The site on this target, a bacterial SH3 domain protein from Rhodobacterales, poses a mixed chemical problem. Nonpolar side chains that could be buried lie among acidic and basic ones that are costly to strip of water. A binder, here an antibody Fv, has to cover the first kind while accommodating the second. All structures and effects on binding below come from computation, and none has been measured.

Target sequence: MRRSFVTFLALGALAGCVSLGSPTVVRNTGAELLKLRAGPGLGYNVILGLPDGTRLVRRDCVTEVGQLWCRVSLADAPTITGYVAEDYLSD

Starting design: VH: QVQLVQSGAEVKKPGASVKVSCKASGYTFTFHFIHWVRQAPGQGLEWMGWIFPLLGITNYTQMFQGRVTMTRDTSISTAYMEVSRLRSDDTAVYYCARLQISGEGHEFLDVWGKGTTVTVSS VL: QSALTQPPSASGSPGQSVTISCTGTSSNIGGYNDVSWYQQHPGKAPKLMIYEVSKRPSGVPDRFSGSKSGNTASLTVSGLQAEDEADYYCSSRTSTRPFVFGGGTKLTVL

Structure prediction before any mutation:
Amino acid sequence: MRRSFVTFLALGALAGCVSLGSPTVVRNTGAELLKLRAGPGLGYNVILGLPDGTRLVRRDCVTEVGQLWCRVSLADAPTITGYVAEDYLSD
Amino acid sequence: QVQLVQSGAEVKKPGASVKVSCKASGYTFTFHFIHWVRQAPGQGLEWMGWIFPLLGITNYTQMFQGRVTMTRDTSISTAYMEVSRLRSDDTAVYYCARLQISGEGHEFLDVWGKGTTVTVSS
Amino acid sequence: QSALTQPPSASGSPGQSVTISCTGTSSNIGGYNDVSWYQQHPGKAPKLMIYEVSKRPSGVPDRFSGSKSGNTASLTVSGLQAEDEADYYCSSRTSTRPFVFGGGTKLTVL
Repeated sequence: MRRSFVTFLALGALAGCVSLGSPTVVRNTGAELLKLRAGPGLGYNVILGLPDGTRLVRRDCVTEVGQLWCRVSLADAPTITGYVAEDYLSD
Repeated sequence: QVQLVQSGAEVKKPGASVKVSCKASGYTFTFHFIHWVRQAPGQGLEWMGWIFPLLGITNYTQMFQGRVTMTRDTSISTAYMEVSRLRSDDTAVYYCARLQISGEGHEFLDVWGKGTTVTVSS
Repeated sequence: QSALTQPPSASGSPGQSVTISCTGTSSNIGGYNDVSWYQQHPGKAPKLMIYEVSKRPSGVPDRFSGSKSGNTASLTVSGLQAEDEADYYCSSRTSTRPFVFGGGTKLTVL
């Protein structure tokens, strides 16, 4: 998988102020939690677990060991940031 | 030192409600799920559900759906569990417990409150 | 009642080893490494002894060990001491529930 950076320009009241990222939602985890990790891969520490329906902002994604990992922040708590497996993010 | 301090014992009549509190200290309250587990006299442990304090999202077992409400107040690092329409078979010790996730992503309950005895009798 | 089967009791003499089994299915113990063991003394809250099948939290003596084979998890208590007398509960997860508990085993130190 290629290294992908998904960037959205948010237009504010002043031109030139942009916030990058795309909205996404945790999906298809069942009763398991999607792990928010400190880095892109299973070897990085788990920061917290995210249940289905958690709203996130997807930023950039990287491929590590054949798995796509996306850097995200929590929509409702934007200072909380980390990496998740892309497989569990909505389109 | 991580602690979960629960509210004191309650005696209730059938049909009433009870609300148990669980005050957390020594860690970032919002980052850890709180699970509730009950134990009837002489019986084993029964999982009831969880709350994610950061977002207020909950999940209950089917047995308690419609009778249990789990809430939290993040300003005082406190989780709450309320059981309505109490029956005599709700007599139990009610525990709160903190979810921990290992580096490999596996879940376990690493810190438990001391329990809150709820007695339901006429 | 419980999806995880434990013997109701176990016993051993001081200094001996006792193993407590916890048998489930491929839908819980066999399929997940979210396997834990909790110790409960009378009138006290449960205390975590083993997580992730075989790991010990800080402060739990190394005479407590855990393992699994197929659909059966095991807790072994070696060098039995009087304070090990307690109830022991295993737990696992399923695809729909993060925690399912065994029925418990009363360990007696003779």

Heavy-chain residues carry the prefix H:, light-chain residues L:, and target residues no prefix. Numbering runs sequentially along each chain.

At the start, H:F33, H:W50 and H:F52 gather around P51, while H:F31 and H:L54 cover I80. CDR-H3 rests on V46 and forms backbone hydrogen bonds to K35 and R37, and CDR-L3 meets A31 and E32. Each round modifies the running best and is compared with it.

## Round 1: H:101 and H:107

Changing I to W at position H:101 and E to T at position H:107 makes the modelled interaction weaker. In CDR-H3, isoleucine rests on V46, whereas tryptophan also spreads over L33, K35, L48 and G49. However, H:F31 leaves L48, H:G103 loses its hydrogen bond to R37, and threonine gives up the glutamate's faint contacts. The large ring may displace its neighbours, though the two changes cannot be separated.

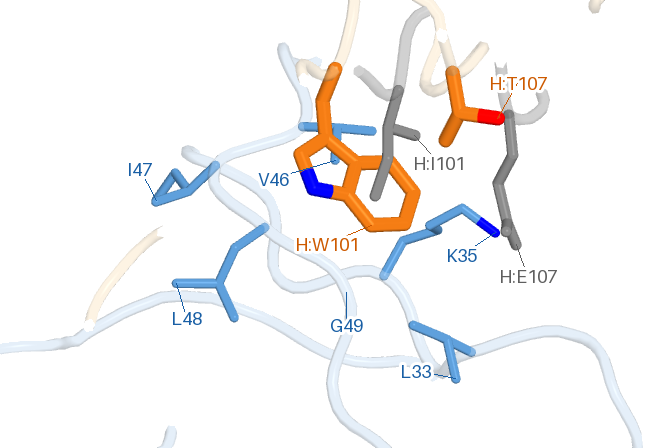
H:I101W and H:E107T near L33, K35, V46 and L48, with old side chains gray, new ones orange and target residues blue. Dashes in these pictures mark polar contacts in a single prediction; the discussion ignores those that don't recur across predictions.

## Round 2: H:99 and H:104

With L to T at position H:99 and E to F at position H:104, the design is predicted to bind far worse. Threonine loses the leucine's light touch on L33, phenylalanine grazes V46 instead of R37, and the H:G103 bond to R37 disappears. Removing an acid near arginine could contribute, but such thin contacts hardly explain so large a loss.

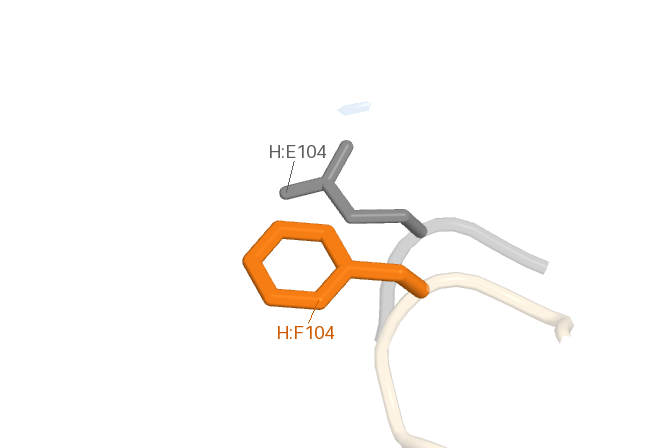
H:E104F, with no target residue close enough to be drawn.

## Round 3: L:93

R to K at position L:93 strengthens the modelled interaction. In CDR-L3, arginine lies against E32 and hydrogen-bonds to the A31 backbone. Lysine gives up that bond but forms a salt bridge with E32. This pairing apparently outweighs the like charges that now approach each other: the lysine near K35, and H:E107 and L:D34 near E32. L:K93 is carried forward.

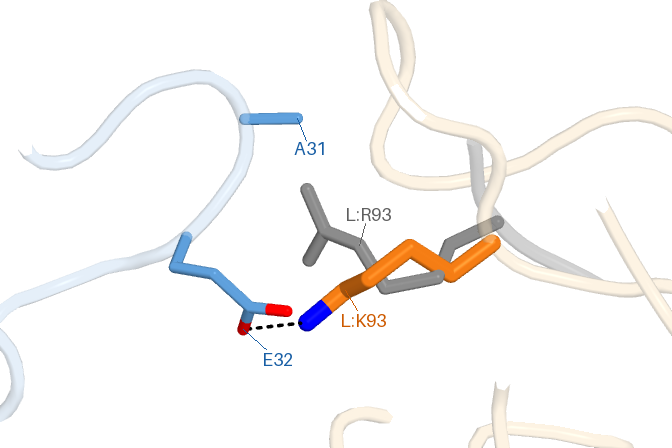
L:R93K beside A31 and E32.

## Round 4: H:55

Predicted binding becomes far worse after L to W at position H:55. This CDR-H2 leucine sits against T54, and with tryptophan the complex has no reliable modelled arrangement. The ring may be too bulky, but there are no dependable contacts to confirm that.

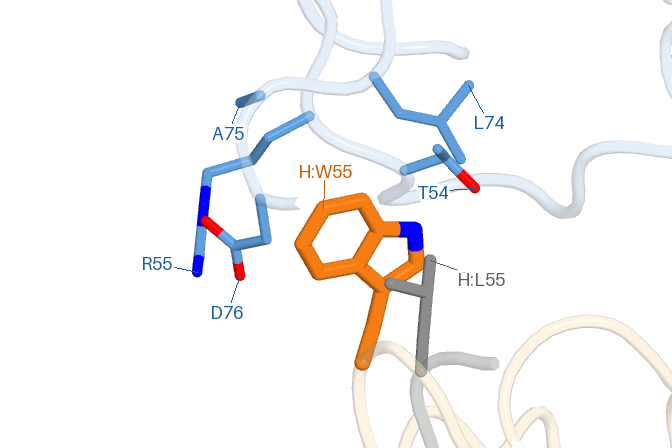
H:L55W with T54, R55, L74 and D76.

## Round 5: H:101 and L:96

The changes I to L at position H:101 and T to Q at position L:96 weaken the modelled interaction. Isoleucine presses on K35 and V46, while leucine only brushes V46, L48 and G49, and the H:G103 bond to R37 is lost. Both residues at L:96 merely skim A31. Looser CDR-H3 packing is a plausible cause, though neither change is tested alone.

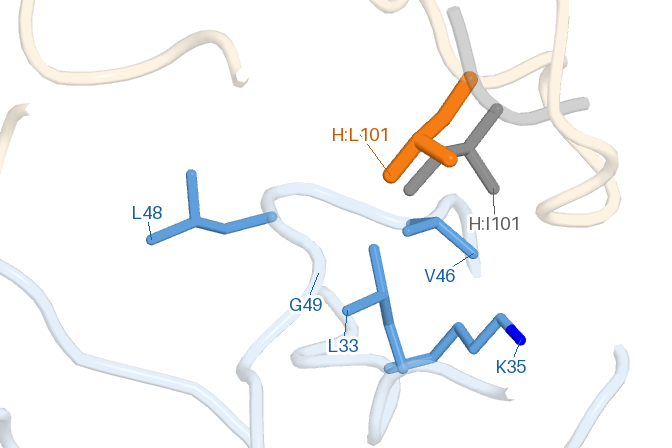
H:I101L near K35, V46, L48 and G49.

## Round 6: H:55

After L to Q at position H:55, the design is predicted to bind better. Glutamine keeps the leucine's contact with T54, reaches R55 and D76, and hydrogen-bonds to both the R55 backbone and D76. An amide can donate and accept hydrogen bonds, which seems to suit this polar edge. H:L54 moves from I80 to D76, and CDR-H3 loses packing on V46 and its bond to R37. H:Q55 joins the running best.

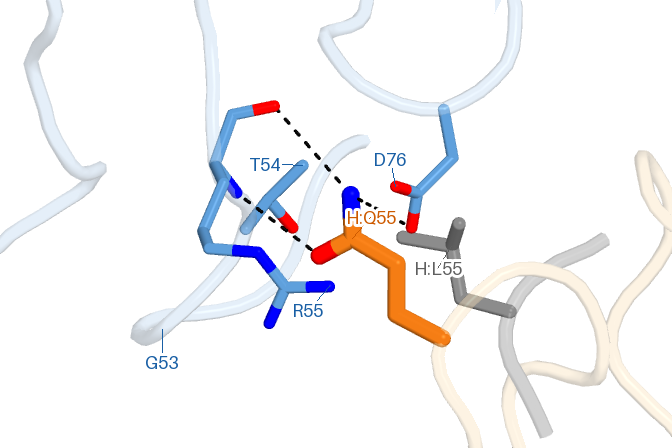
H:L55Q beside T54, R55 and D76.

## Round 7: H:33 and H:101

The modelled interaction gets stronger with F to I at position H:33 and I to L at position H:101. In CDR-H1, isoleucine covers L33 and P51 just as phenylalanine does. At H:101, leucine replaces glancing contacts with firm ones on K35, V46 and G49, and H:F31 gains L74. The same leucine sits loosely in round 5, so its fit probably depends on its surroundings. Both changes are kept and share the credit.

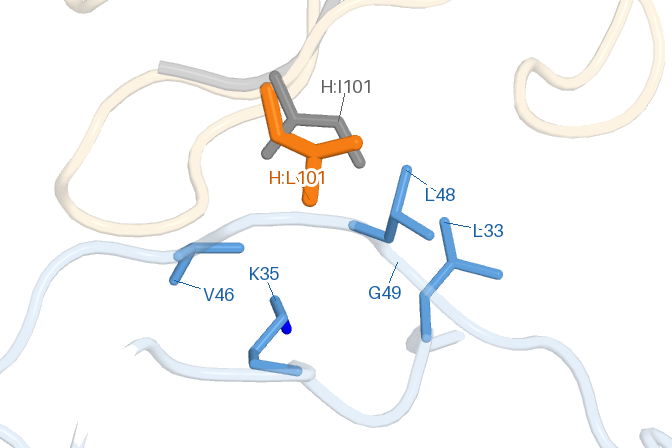
H:I101L among L33, K35, V46 and G49.

## Round 8: H:102, H:103 and H:105

S to L at position H:102, G to R at position H:103 and G to A at position H:105 together give worse predicted binding. Leucine, like serine, hardly reaches V46, while alanine settles against K35. Arginine loses the glycine's backbone hydrogen bond with V46 and brings positive charge toward R37. Either effect might hurt, but the three changes are not separated.

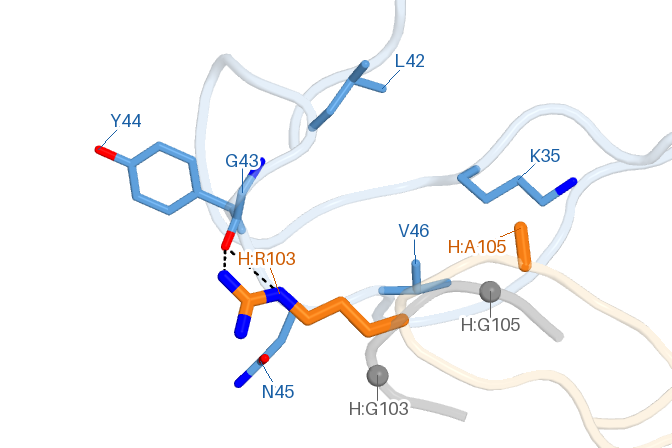
H:G103R and H:G105A near K35, N45 and V46.

## Round 9: H:57, H:102 and H:105

The combination of I to L at position H:57, S to M at position H:102 and G to L at position H:105 leaves the modelled interaction far weaker. In CDR-H2, leucine keeps the isoleucine's contacts with G53 and T54 but lets go of P51. Methionine finds no lasting partner, and H:L105 only grazes K35. Uncovering P51 and adding nonpolar bulk with little to bury it against may both be costly.

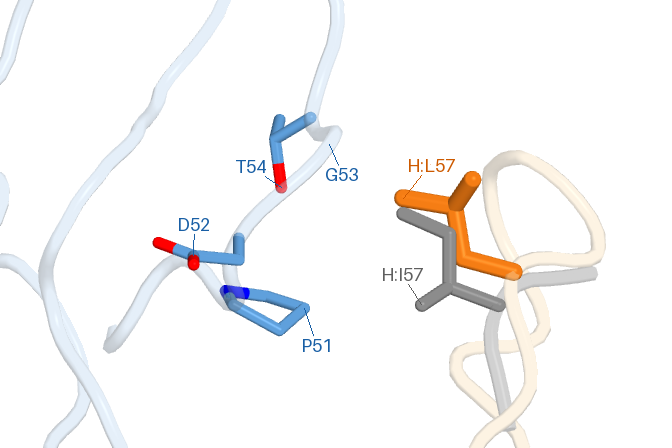
H:I57L beside P51, G53 and T54.

## Round 10: H:103, H:105 and L:32

G to N at position H:103, G to A at position H:105 and Y to S at position L:32 leave predicted binding about the same. The backbone bond with V46 and the tyrosine's faint contact with E32 vanish, while alanine gains K35. As in rounds 8 and 9, H:F31 leaves L74 and A77 and H:L54 leaves D76, so those losses alone are unlikely to explain the earlier declines. The running best stands.

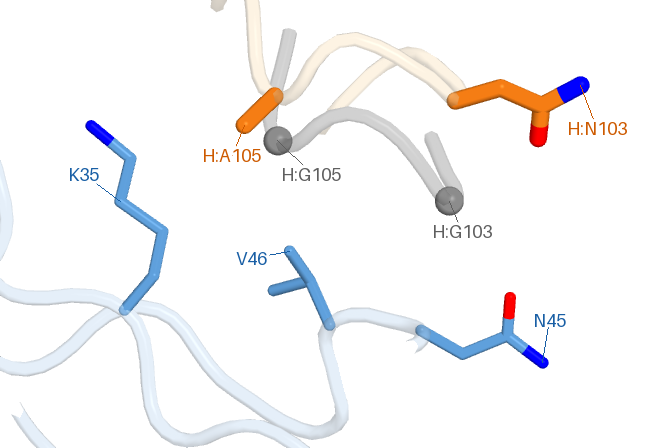
H:G105A and H:G103N near K35, N45 and V46.

## Round 11: H:103

On its own, G to D at position H:103 barely alters the modelled interaction. Aspartate only brushes N45 and V46, the glycine's backbone bond is gone, and H:L101 loosens from K35 and V46. The contacts do not show what offsets these losses. Glycine stays.

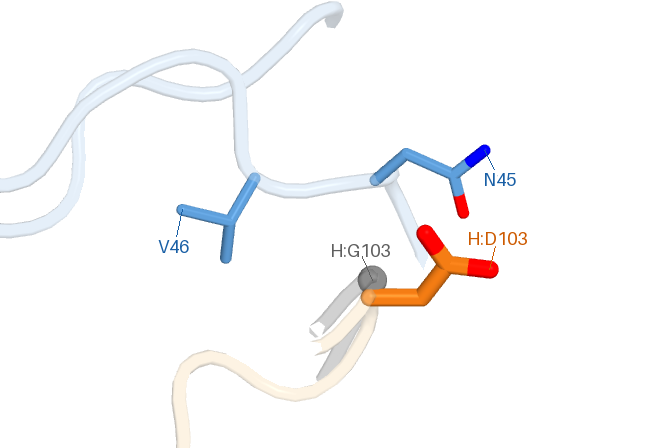
H:G103D beside N45 and V46.

## Round 12: H:55

With Q to I at position H:55, the design is predicted to bind worse. Isoleucine still touches T54 and D76, but its hydrocarbon side chain cannot replace the hydrogen bonds to R55 and D76. Several contacts elsewhere loosen too. Together with round 6, this suggests that polar bonding matters more here than nonpolar cover.

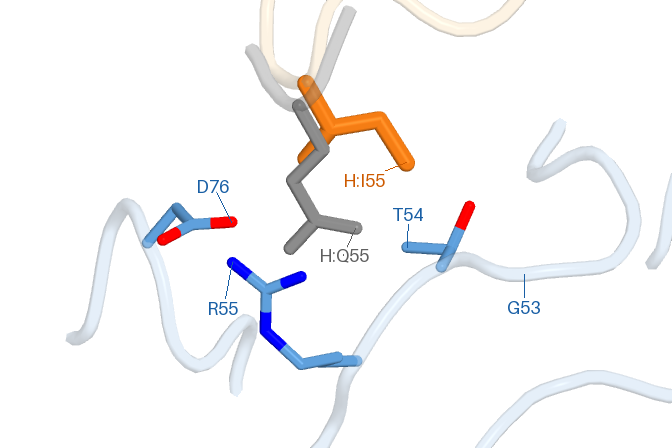
H:Q55I beside T54, R55 and D76.

## Round 13: H:103

Predicted binding is essentially unchanged by G to N at position H:103. Asparagine preserves the backbone bond with V46 and adds contact with N45. The position evidently has room for a small polar side chain, but the change is not carried forward.

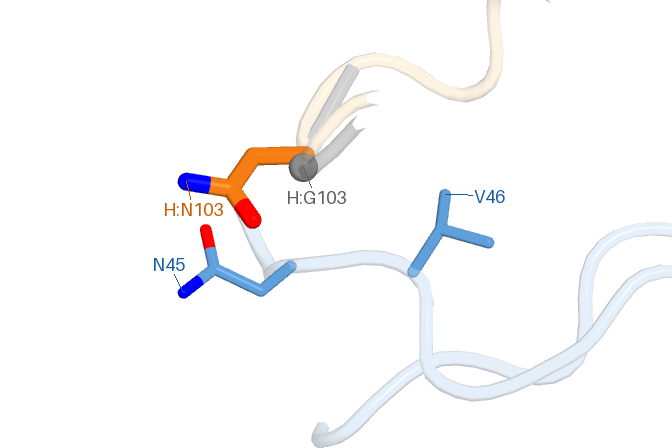
H:G103N beside N45 and V46.

## Round 14: H:57, H:99 and H:104

I to D at position H:57, L to E at position H:99 and E to L at position H:104 make the modelled interaction far weaker. Aspartate abandons P51 and approaches D52, another acid. Glutamate sits by nonpolar L33, and H:L104 loses the faint contact with R37. The binder shifts, and H:Q55 loses its bond to D76. Misplaced charge is a reasonable inference, though no single change can be blamed.

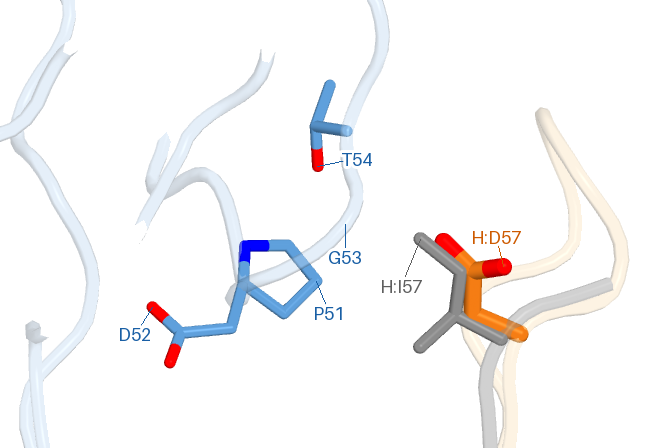
H:I57D near P51, D52, G53 and T54.

## Round 15: H:31, H:103 and L:93

The design is predicted to bind better with F to I at position H:31, G to Q at position H:103 and K to L at position L:93. In CDR-H1, isoleucine keeps L48 but gives up L74, A77 and I80. Glutamine retains the V46 backbone bond and adds N45. Leucine lies against E32 without a salt bridge, L:Y32 joins it, and H:E107 no longer crowds that acid. Relief of repulsion may help, but the contacts do not single out a cause. All three changes are kept.

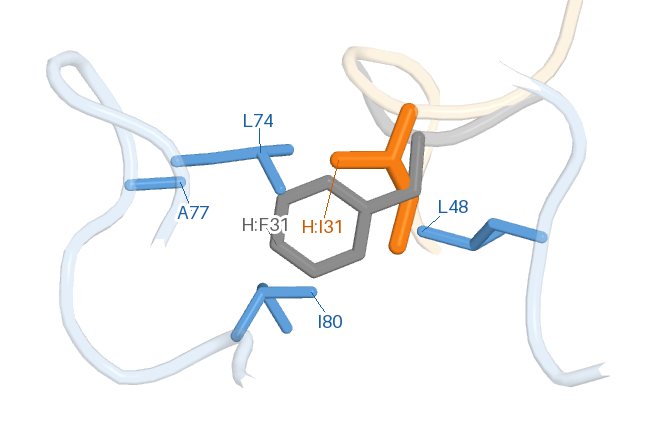
H:F31I with L48, L74, A77 and I80.

## Round 16: H:101

L to W at position H:101 makes predicted binding far worse. Tryptophan keeps V46, reaches I47 and L48, and hydrogen-bonds to the I47 backbone. Yet it gives up the leucine's contacts with K35 and G49, and H:Q103 leaves N45. This isolated change agrees with round 1: the ring finds new partners but probably disturbs the loop's fit.

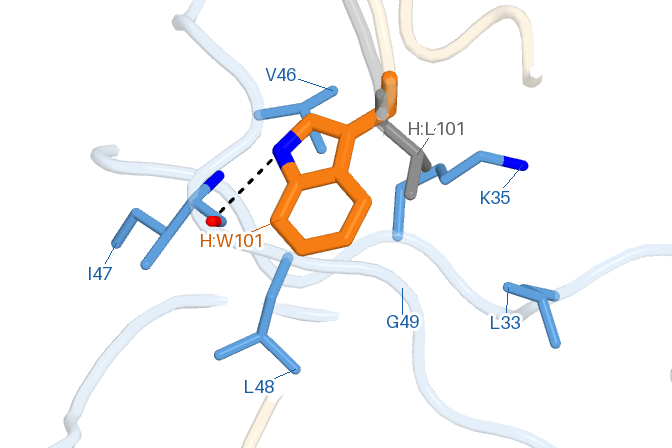
H:L101W among K35, V46, I47, L48 and G49.

## What the target asks of a binder

The best design overall comes from round 15. It carries H:I31, H:I33, H:Q55, H:L101, H:Q103 and L:L93, has a confidently modelled interface, and is predicted to bind far better than the start.

Final design: VH: QVQLVQSGAEVKKPGASVKVSCKASGYTFTIHIIHWVRQAPGQGLEWMGWIFPLQGITNYTQMFQGRVTMTRDTSISTAYMEVSRLRSDDTAVYYCARLQLSQEGHEFLDVWGKGTTVTVSS VL: QSALTQPPSASGSPGQSVTISCTGTSSNIGGYNDVSWYQQHPGKAPKLMIYEVSKRPSGVPDRFSGSKSGNTASLTVSGLQAEDEADYYCSSLTSTRPFVFGGGTKLTVL

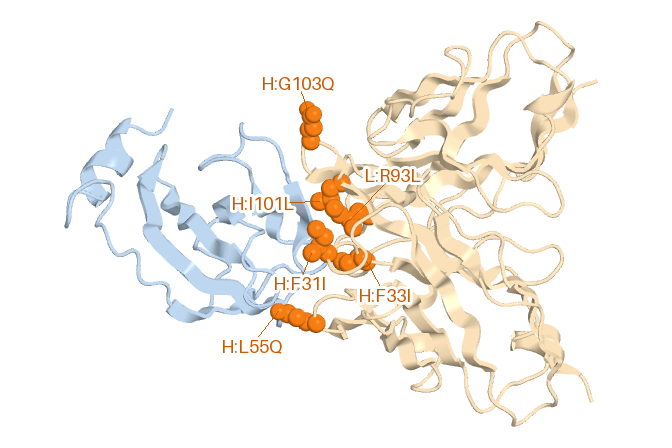
The final complex, with the target pale blue, the binder pale orange and side chains that differ from the start as orange spheres.

The predictions favor a nonpolar cluster around P51, formed by H:I33, H:W50, H:F52 and H:I57. Medium aliphatic side chains complete the cover, with H:I31 on L48, H:L54 on L74 and A77, and H:L101 across K35, V46 and G49. At the polar edge, they favor glutamine at H:55, bonding to D76 and the R55 backbone. H:103 accepts glycine or several polar residues, and L:93 can lie against E32 without a salt bridge.

They argue against tryptophan at H:55 or H:101, and against trading the H:55 amide for an aliphatic side chain. More tentatively, since the evidence comes from combined changes, they favor leaving H:I57, H:L99 and H:E104 in place and avoiding extra bulk at H:102.